Scientist: The target is an aminotransferase from Streptosporangiales, possibly a single domain of it: MPEYPSQTPSVTVEAVGRKCPIPIIMLAARLHEVPIGAVIAVTADDPAAHADIPAWCRMKMHEFVTERPLGRGSAFHIRRMY

The starting binder is a nanobody: EVQLVESGGGLVQPGGSLTLSCAASGFTDSIIYMAWYRQAPGKKRELVAGIDDDGMADYADSVKGRFTISRDNAKNSVYLQMNSLRAEDTAVYYCAAVTLDRDTGEFETYWGQGTLVTVSS

Backbone model:
């Protein structure tokens, strides 16, 4: 179900099958592809991502919006704040 | 001394192919991710392709099906095979390597000097 319109990801980084910290590196590598205020998503299935992605968002001062379960892993939604 | 040395750039006609190479040397920490970025005139640097230490690759949508990244972990080298080149692929291509500082948990990104790819008739 799409989240309208401020929460719909403009870009999705596909990192299912990767171990932390690789999903976070991939997220950081593509964060600037979305405008400030927009949402980027990263998909991951490493159990550590549930803690590591929100912690990275707090450390870098970006908004962790939500985690959405998928058939395999989750989609983590991050709002670029700067 | 840490170095990333790119090679393989040049002038090519549309529809042509090039292979970029990047050799990493002087690293004391393991390189956990290697990537190619590009920067066209007047644009921001963007990710083209990346590859982790397990050999799993990721690509920008604009290059999927045309570019292939590969990695030789024993040589700390990364390669970008570029096929079906288009004018919009014209850019300076930069090799990047990411290490993990195990003491701080922070990532460090190292950059090469860049190699120019020009796609023109």
């Amino acid at each position: 179900m799409p989240e309208y319109p401020s929460q719909t990801p403009s870009v999705t980084v596909e990192a299912v099958g990767r171990k932390c910290p690789i999903p976070i590196i991939m997220l950081a590598a593509r964060l600037h592809e979305v405008p400030i205020g927009a949402v980027i998503a990263v998909t991951a299935d490493d159990p550590a991502a549930h803690a590591d992605i929100p912690a990275w968002c707090r450390m870098k001062m970006h908004e962790f919006v939500t985690e959405r379960p998928l058939g395999r892993g989750s989609a983590f939604h991050i709002r670029r704040m700067y | 001394e840490v170095q990333l040395v790119e090679s393989g750039g040049g002038l090519v006609q549309p529809g042509g192919s090039l292979t970029l190479s990047c050799a990493a040397s002087g690293f004391t920490d393991s390189i956990i991710y290697m990537a190619w970025y590009r920067q066209a005139p007047g644009k921001k640097r963007e990710l083209v392709a990346g590859i982790d230490d397990d050999g799993m690759a990721d690509y920008a949508d604009s290059v999927k099906g045309r570019f292939t990244i590969s990695r030789d972990n024993a040589k700390n080298s990364v390669y970008l095979q570029m096929n079906s080149l288009r004018a919009e692929d014209t850019a300076v291509y930069y090799c990047a390597a990411v290490t993990l500082d195990r003491d701080t948990g922070e990532f460090e990104t190292y950059w090469g000097q860049g190699t120019l790819v020009t796609v023109s008739s």

Where do they meet?

Colleague: At a target loop carrying G17, R18 and P21, and the helix beside it, carrying I22, I24 and I25. Numbering is sequential along each chain, with no antibody scheme. The binder's CDR2 forms salt bridges with target R18, while CDR1 and CDR3 rest against the hydrophobic helix. Every structure and outcome here is a computed prediction, and none has been confirmed by experiment.

Scientist: Each round edits the template, meaning the best binder so far. What does I to T at position 32 do?

Colleague: It ranks about level, so the starting design remains the template. Binder I32, in CDR1, lies against target I25, whereas the smaller, more polar threonine only grazes I22 and I25. Binder Y37 gains contact with target A29, which may compensate.

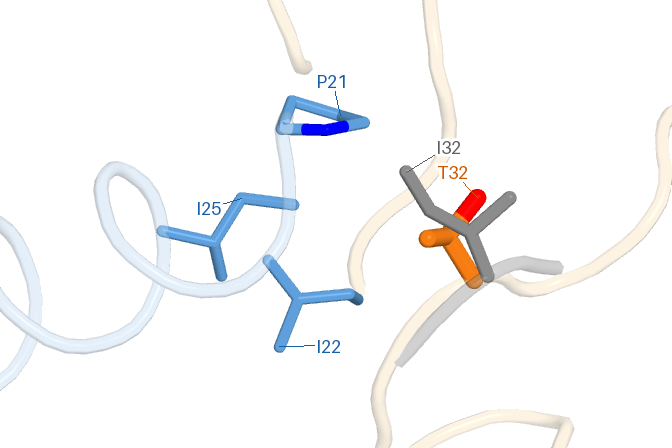
I to T at position 32 near target P21, I22 and I25, with the old side chain gray, the new one orange and target residues blue. Throughout, dashed lines are the polar contacts of just the one model drawn; the text follows the consensus of the predictions, so the two can differ.

Scientist: And D to Y at position 52, with M to Q at position 56?

Colleague: That ranks far lower. In CDR2, D52 forms a salt bridge with target R18 and touches I22, while binder M56 covers target G17 and R18 and makes a backbone hydrogen bond to R18. The variant has no reliable placement. Losing the negative charge beside the arginine is a plausible cause, though neither edit is isolated.

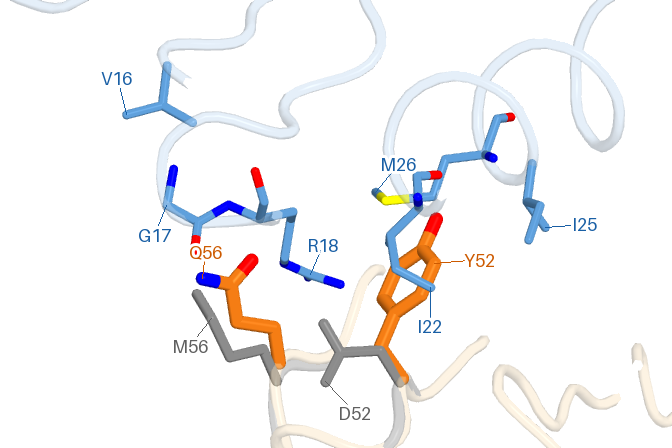
D to Y at position 52 and M to Q at position 56, near target G17, R18 and I22.

Scientist: What about M to N at position 56 and V to L at position 98?

Colleague: The pair is much inferior by the score, and its pose is uncertain. Asparagine offers less nonpolar surface to the target loop than methionine. Leucine might also crowd target I25, where V98 of CDR3 sits.

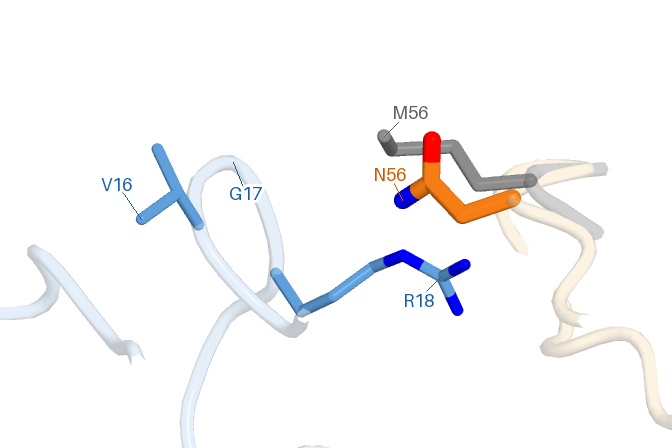
M to N at position 56, beside target V16, G17 and R18.

Scientist: Y to D at position 33, together with V to I at position 98?

Colleague: Far lower again. Binder Y33 rests on target I25 and M26, so aspartate would put a charge against hydrophobic side chains, while isoleucine adds bulk near I25. With no dependable pose, either explanation is an inference.

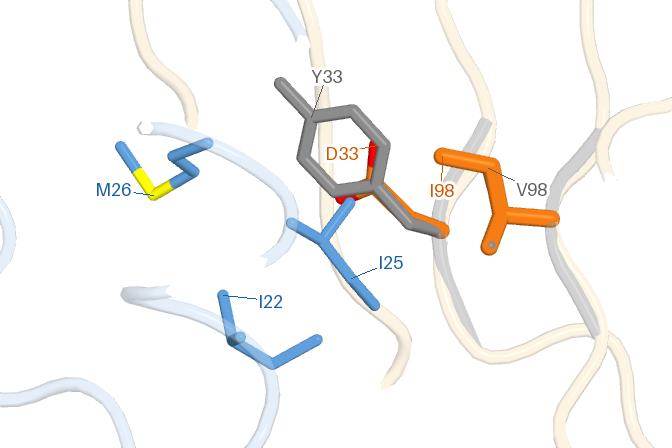
Y to D at position 33 and V to I at position 98, near target I22, I25 and M26.

Scientist: How do I to F at position 32 and D to E at position 58 fare?

Colleague: They rank well below the template, with no settled pose. Binder D58 pairs with target R18 and touches M26. Glutamate keeps the charge but reaches farther, possibly spoiling that geometry. The phenylalanine might instead fit poorly against target I25.

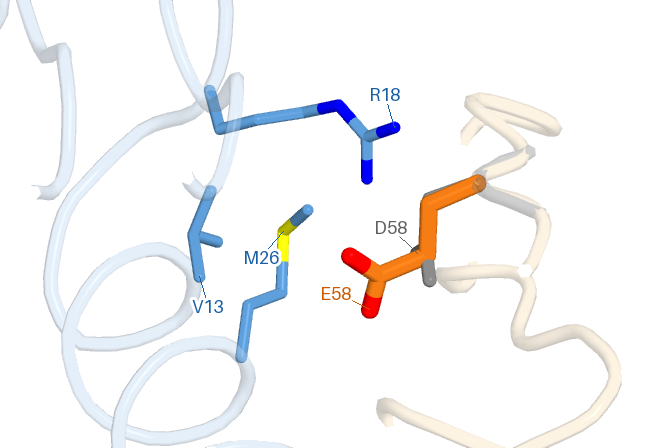
D to E at position 58, beside target V13, R18 and M26.

Scientist: D to W at position 58, plus F to M at position 107?

Colleague: This round ranks far lower, and the binder cannot be placed with confidence. Tryptophan cannot form the salt bridge to target R18. Methionine replaces the CDR3 ring lying across target P21, I24 and I25 with a flexible chain. Either could matter.

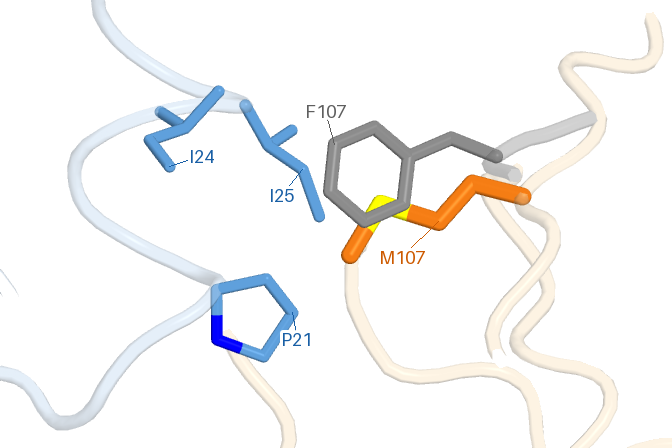
F to M at position 107, near target P21, I24 and I25.

Scientist: What of D to K at position 58 and F to Y at position 107?

Colleague: By the score it is greatly inferior, with an unresolved pose. Lysine would face target R18 with a like charge, and tyrosine brings a hydroxyl to a nonpolar patch, where shedding its water could be costly.

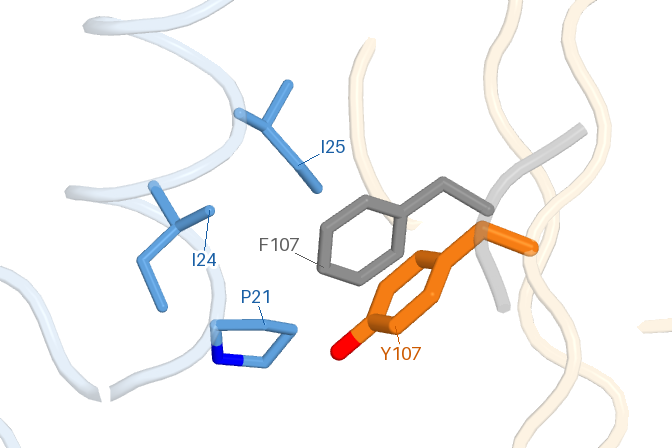
F to Y at position 107, near target P21, I24 and I25.

Scientist: And Y to W at position 33 alone?

Colleague: That single edit ranks far lower. The larger indole may not fit where tyrosine meets target I25 and M26 in this template, although no trustworthy pose shows a clash.

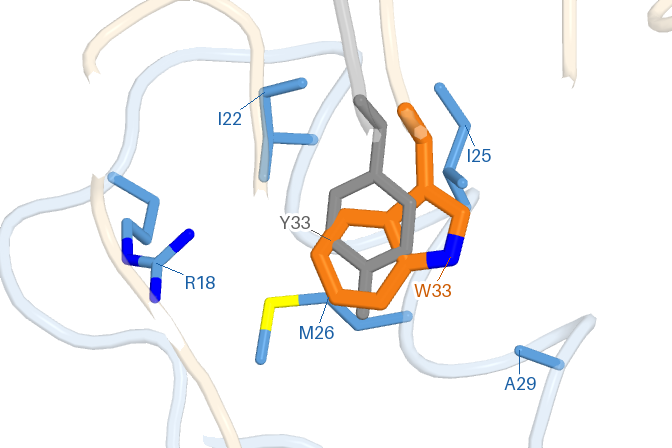
Y to W at position 33, among target I22, I25, M26 and A29.

Scientist: I to L at position 32, with D to Y at position 58?

Colleague: It falls far down the ranking and has no clear pose. Leucine changes the shape presented to target I25, and tyrosine removes a charge partner of R18. These repeated losses suggest that binder D58 matters, though each replacement comes with another edit.

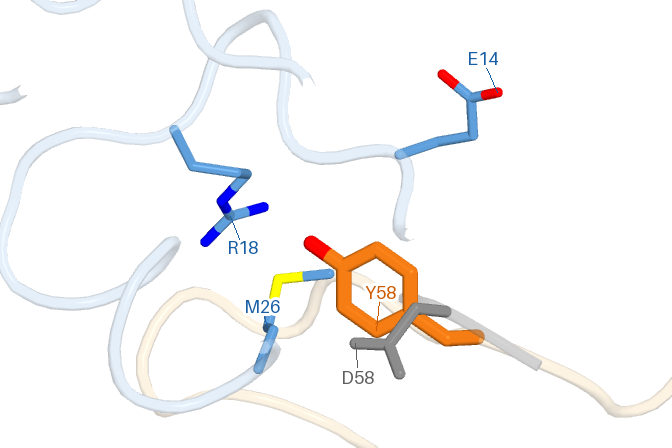
D to Y at position 58, beside target E14, R18 and M26.

Scientist: What does L to Y at position 100 do?

Colleague: It ranks higher and becomes the template. L100, in CDR3, has no consistent contact with the target, but tyrosine reaches target P21. Aromatic faces stack well on proline rings, which probably explains the gain.

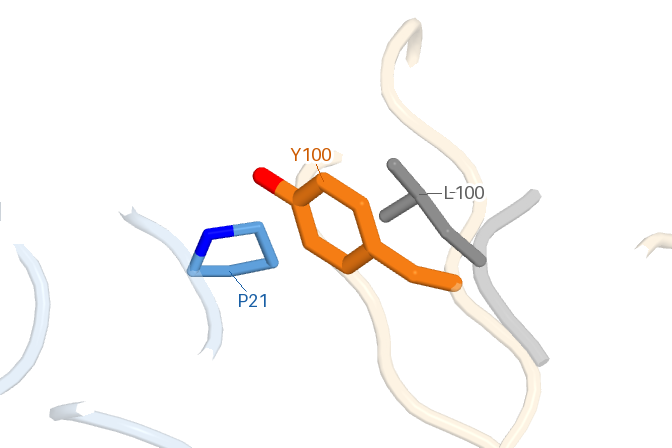
L to Y at position 100, beside target P21.

Scientist: From there, M to Q at position 56 and F to Y at position 107?

Colleague: The result is much inferior by the score, and its placement is doubtful. In this template, binder M56 lies along target R18, and binder F107 against target I24 and I25. Both edits add polarity where side chains pack, which may be the cost.

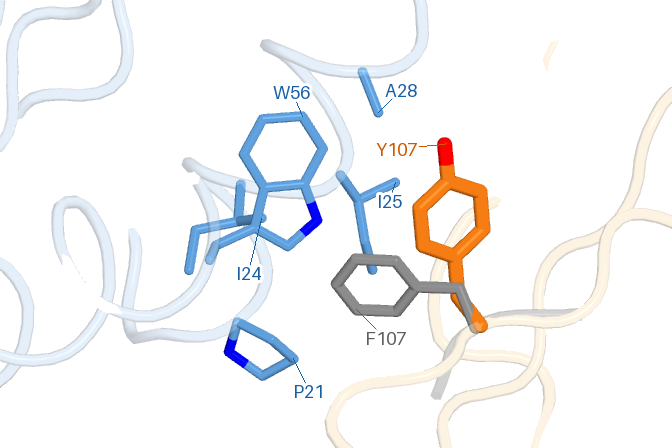
F to Y at position 107, near target I24, I25, A28 and W56.

Scientist: I to W at position 32, along with R to Y at position 102?

Colleague: This pair is superior by the score, and both edits join the template. Binder I32 touches target P21, I22 and I25, and tryptophan retains P21 and I25. Binder R102 has no stable partner, whereas tyrosine settles on target P21.

The pose also shifts. Binder Y100 gains target I24 and I25, and binder M56 gains target G17. Binder Y33 leaves target I25 and M26, and binder K44 is no longer near the like charge of target R80. Surrounding the proline with aromatic rings may help, but neither edit can take sole credit.

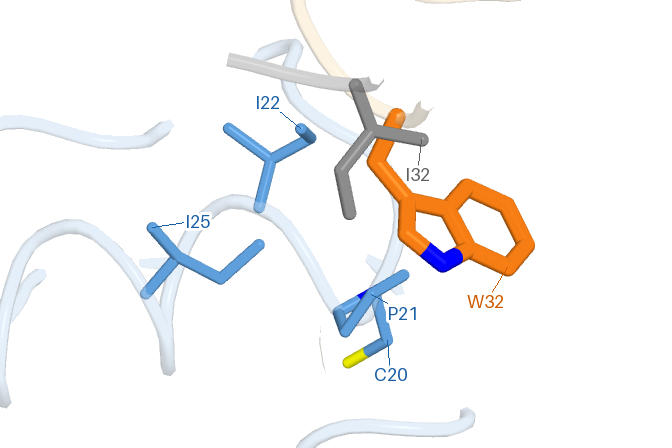
I to W at position 32, near target C20, P21, I22 and I25.

Scientist: How about W to Y at position 32 and Y to A at position 100?

Colleague: They rank far lower, leaving no credible pose. Binder Y100 spans target P21, I24, I25 and W56, a surface that alanine's methyl cannot cover. The smaller ring at position 32 may also give up packing against target P21 and I25.

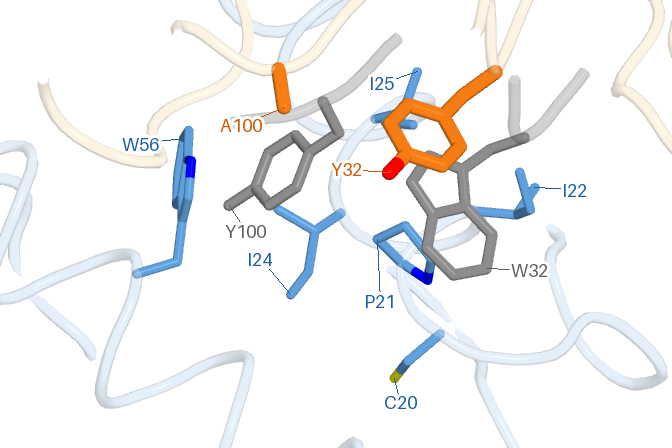
W to Y at position 32 and Y to A at position 100, near target P21, I24, I25 and W56.

Scientist: Y to F at position 102, with G to E at position 105?

Colleague: That lands far below the template. Phenylalanine only brushes target P21, and glutamate loses the backbone hydrogen bond from binder G105 to target W56 without finding a partner. The pose moves: CDR1 regains target I22, I25 and M26, but binder Y100 loses target I24 and I25, and binder M56 loses target G17. Glycine may allow a loop shape that glutamate disfavors, though the missing hydroxyl could also contribute.

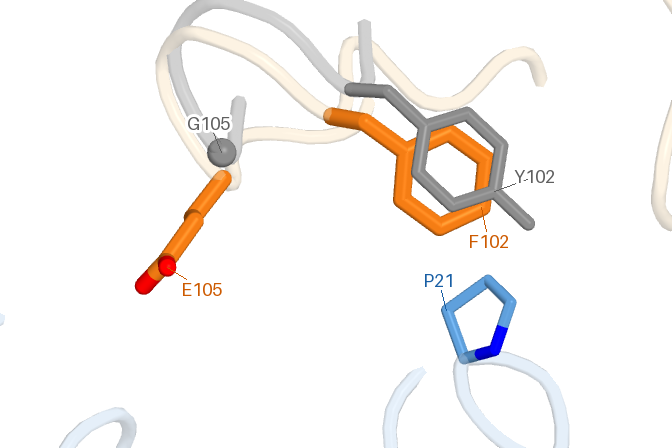
Y to F at position 102 and G to E at position 105, with target P21.

Scientist: And Y to E at position 102 plus D to E at position 103?

Colleague: It is far inferior by the score, with the pose undetermined. A charged chain replaces the ring on target P21. Binder D103 only skims target M59, so losing the ring seems the likelier cause.

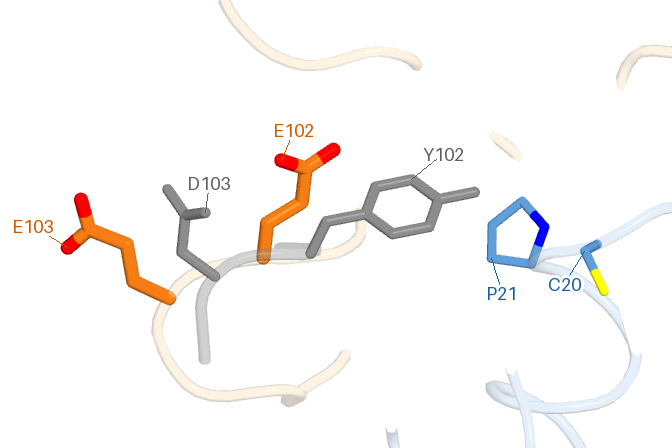
Y to E at position 102 and D to E at position 103, with target C20 and P21.

Scientist: What about Y to N at position 102 and D to Q at position 103?

Colleague: These also rank much lower and yield no reliable pose. Both new side chains are neutral, so added charge cannot explain both rounds. The shared loss of the ring against target P21 could.

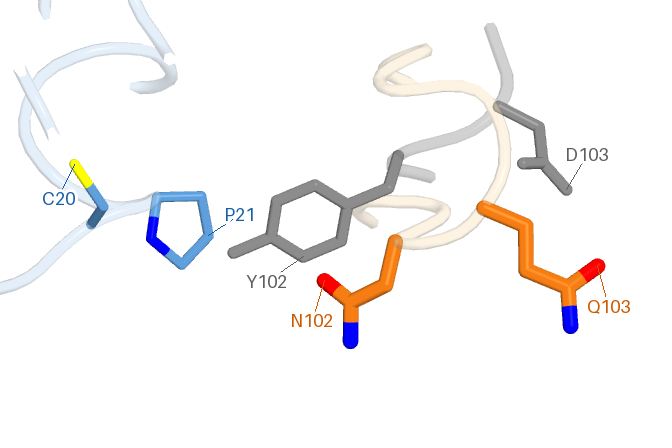
Y to N at position 102 and D to Q at position 103, with target C20 and P21.

Scientist: Y to S at position 100, together with T to W at position 104?

Colleague: The ranking drops steeply. Serine holds none of Y100's contacts. Binder T104 lightly touches target M59 and K60, and tryptophan, despite its size, only grazes M59. In the shifted pose CDR1 regains helix contacts, but binder Y102 leaves target P21, binder G105 loses its hydrogen bond, and binder D52 stops packing against target R18. Y100 may help hold CDR3 in place.

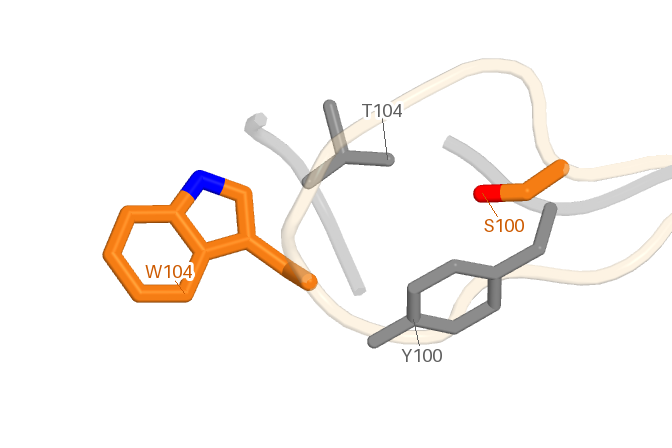
Y to S at position 100 and T to W at position 104, with no target residue close enough to draw.

Scientist: M to Y at position 56 and F to I at position 107?

Colleague: This round ranks far higher, and both edits are carried forward. Binder Y56 keeps methionine's contact with target R18 but not G17. Binder I107 keeps target I25 while giving up A28 and A29. Packing also disappears between binder D52 and target R18, and between binder Y100 and target I25. Tyrosine can stack against arginine, and isoleucine suits an aliphatic helix face, but the contacts alone do not explain so large a gain.

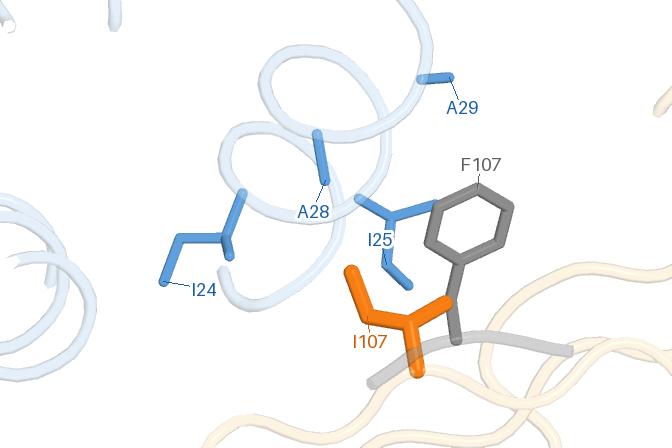
F to I at position 107, near target I24, I25, A28 and A29.

Scientist: And W to I at position 32, with I to Y at position 107?

Colleague: The variant is greatly inferior by the score and has no dependable placement. It removes the indole from target P21 and puts a larger, hydroxyl-bearing ring beside target I25. Either change could be responsible.

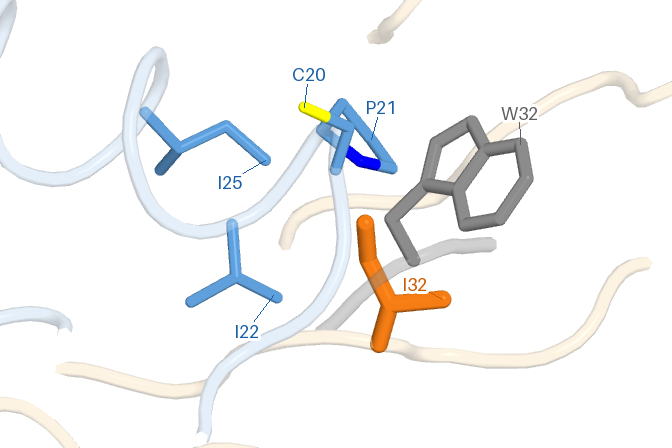
W to I at position 32, near target C20, P21, I22 and I25.

Scientist: Which design ranks highest overall?

Colleague: The template carrying W32, Y56, Y100, Y102 and I107. It ranks far above the start, and its predicted interface is confident: EVQLVESGGGLVQPGGSLTLSCAASGFTDSIWYMAWYRQAPGKKRELVAGIDDDGYADYADSVKGRFTISRDNAKNSVYLQMNSLRAEDTAVYYCAAVTYDYDTGEIETYWGQGTLVTVSS

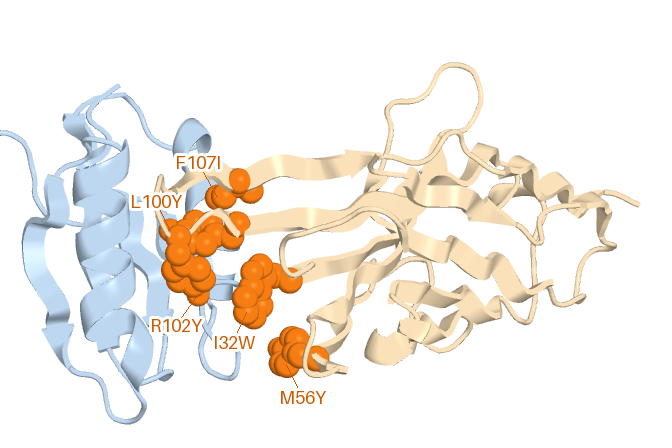
The final complex, with the target pale blue, the binder pale orange and side chains that differ from the start as orange spheres.

Scientist: So what does this target want from a binder?

Colleague: The predictions favor aromatic rings around target P21, supplied by binder W32, Y100 and Y102, with Y100 also reaching target I24 and W56. Only Y100 has its benefit isolated by a single edit. At target R18, they favor salt bridges from binder D52 and D58, with Y56 packed alongside. Target I25 suits the compact aliphatic side chains of binder V98 and I107. Binder G105 adds a backbone hydrogen bond to target W56, and binder E106, never edited, forms a salt bridge with target K60.

Mostly on the evidence of paired edits, the predictions disfavor replacing those aspartates or that glycine, shrinking position 100, removing the ring at 102, enlarging 98, or placing an amide at 56 or tyrosine at 107. Tryptophan at 33 is costly by itself in the starting design, so aromatic bulk appears to help only where the target offers it room and a suitable partner.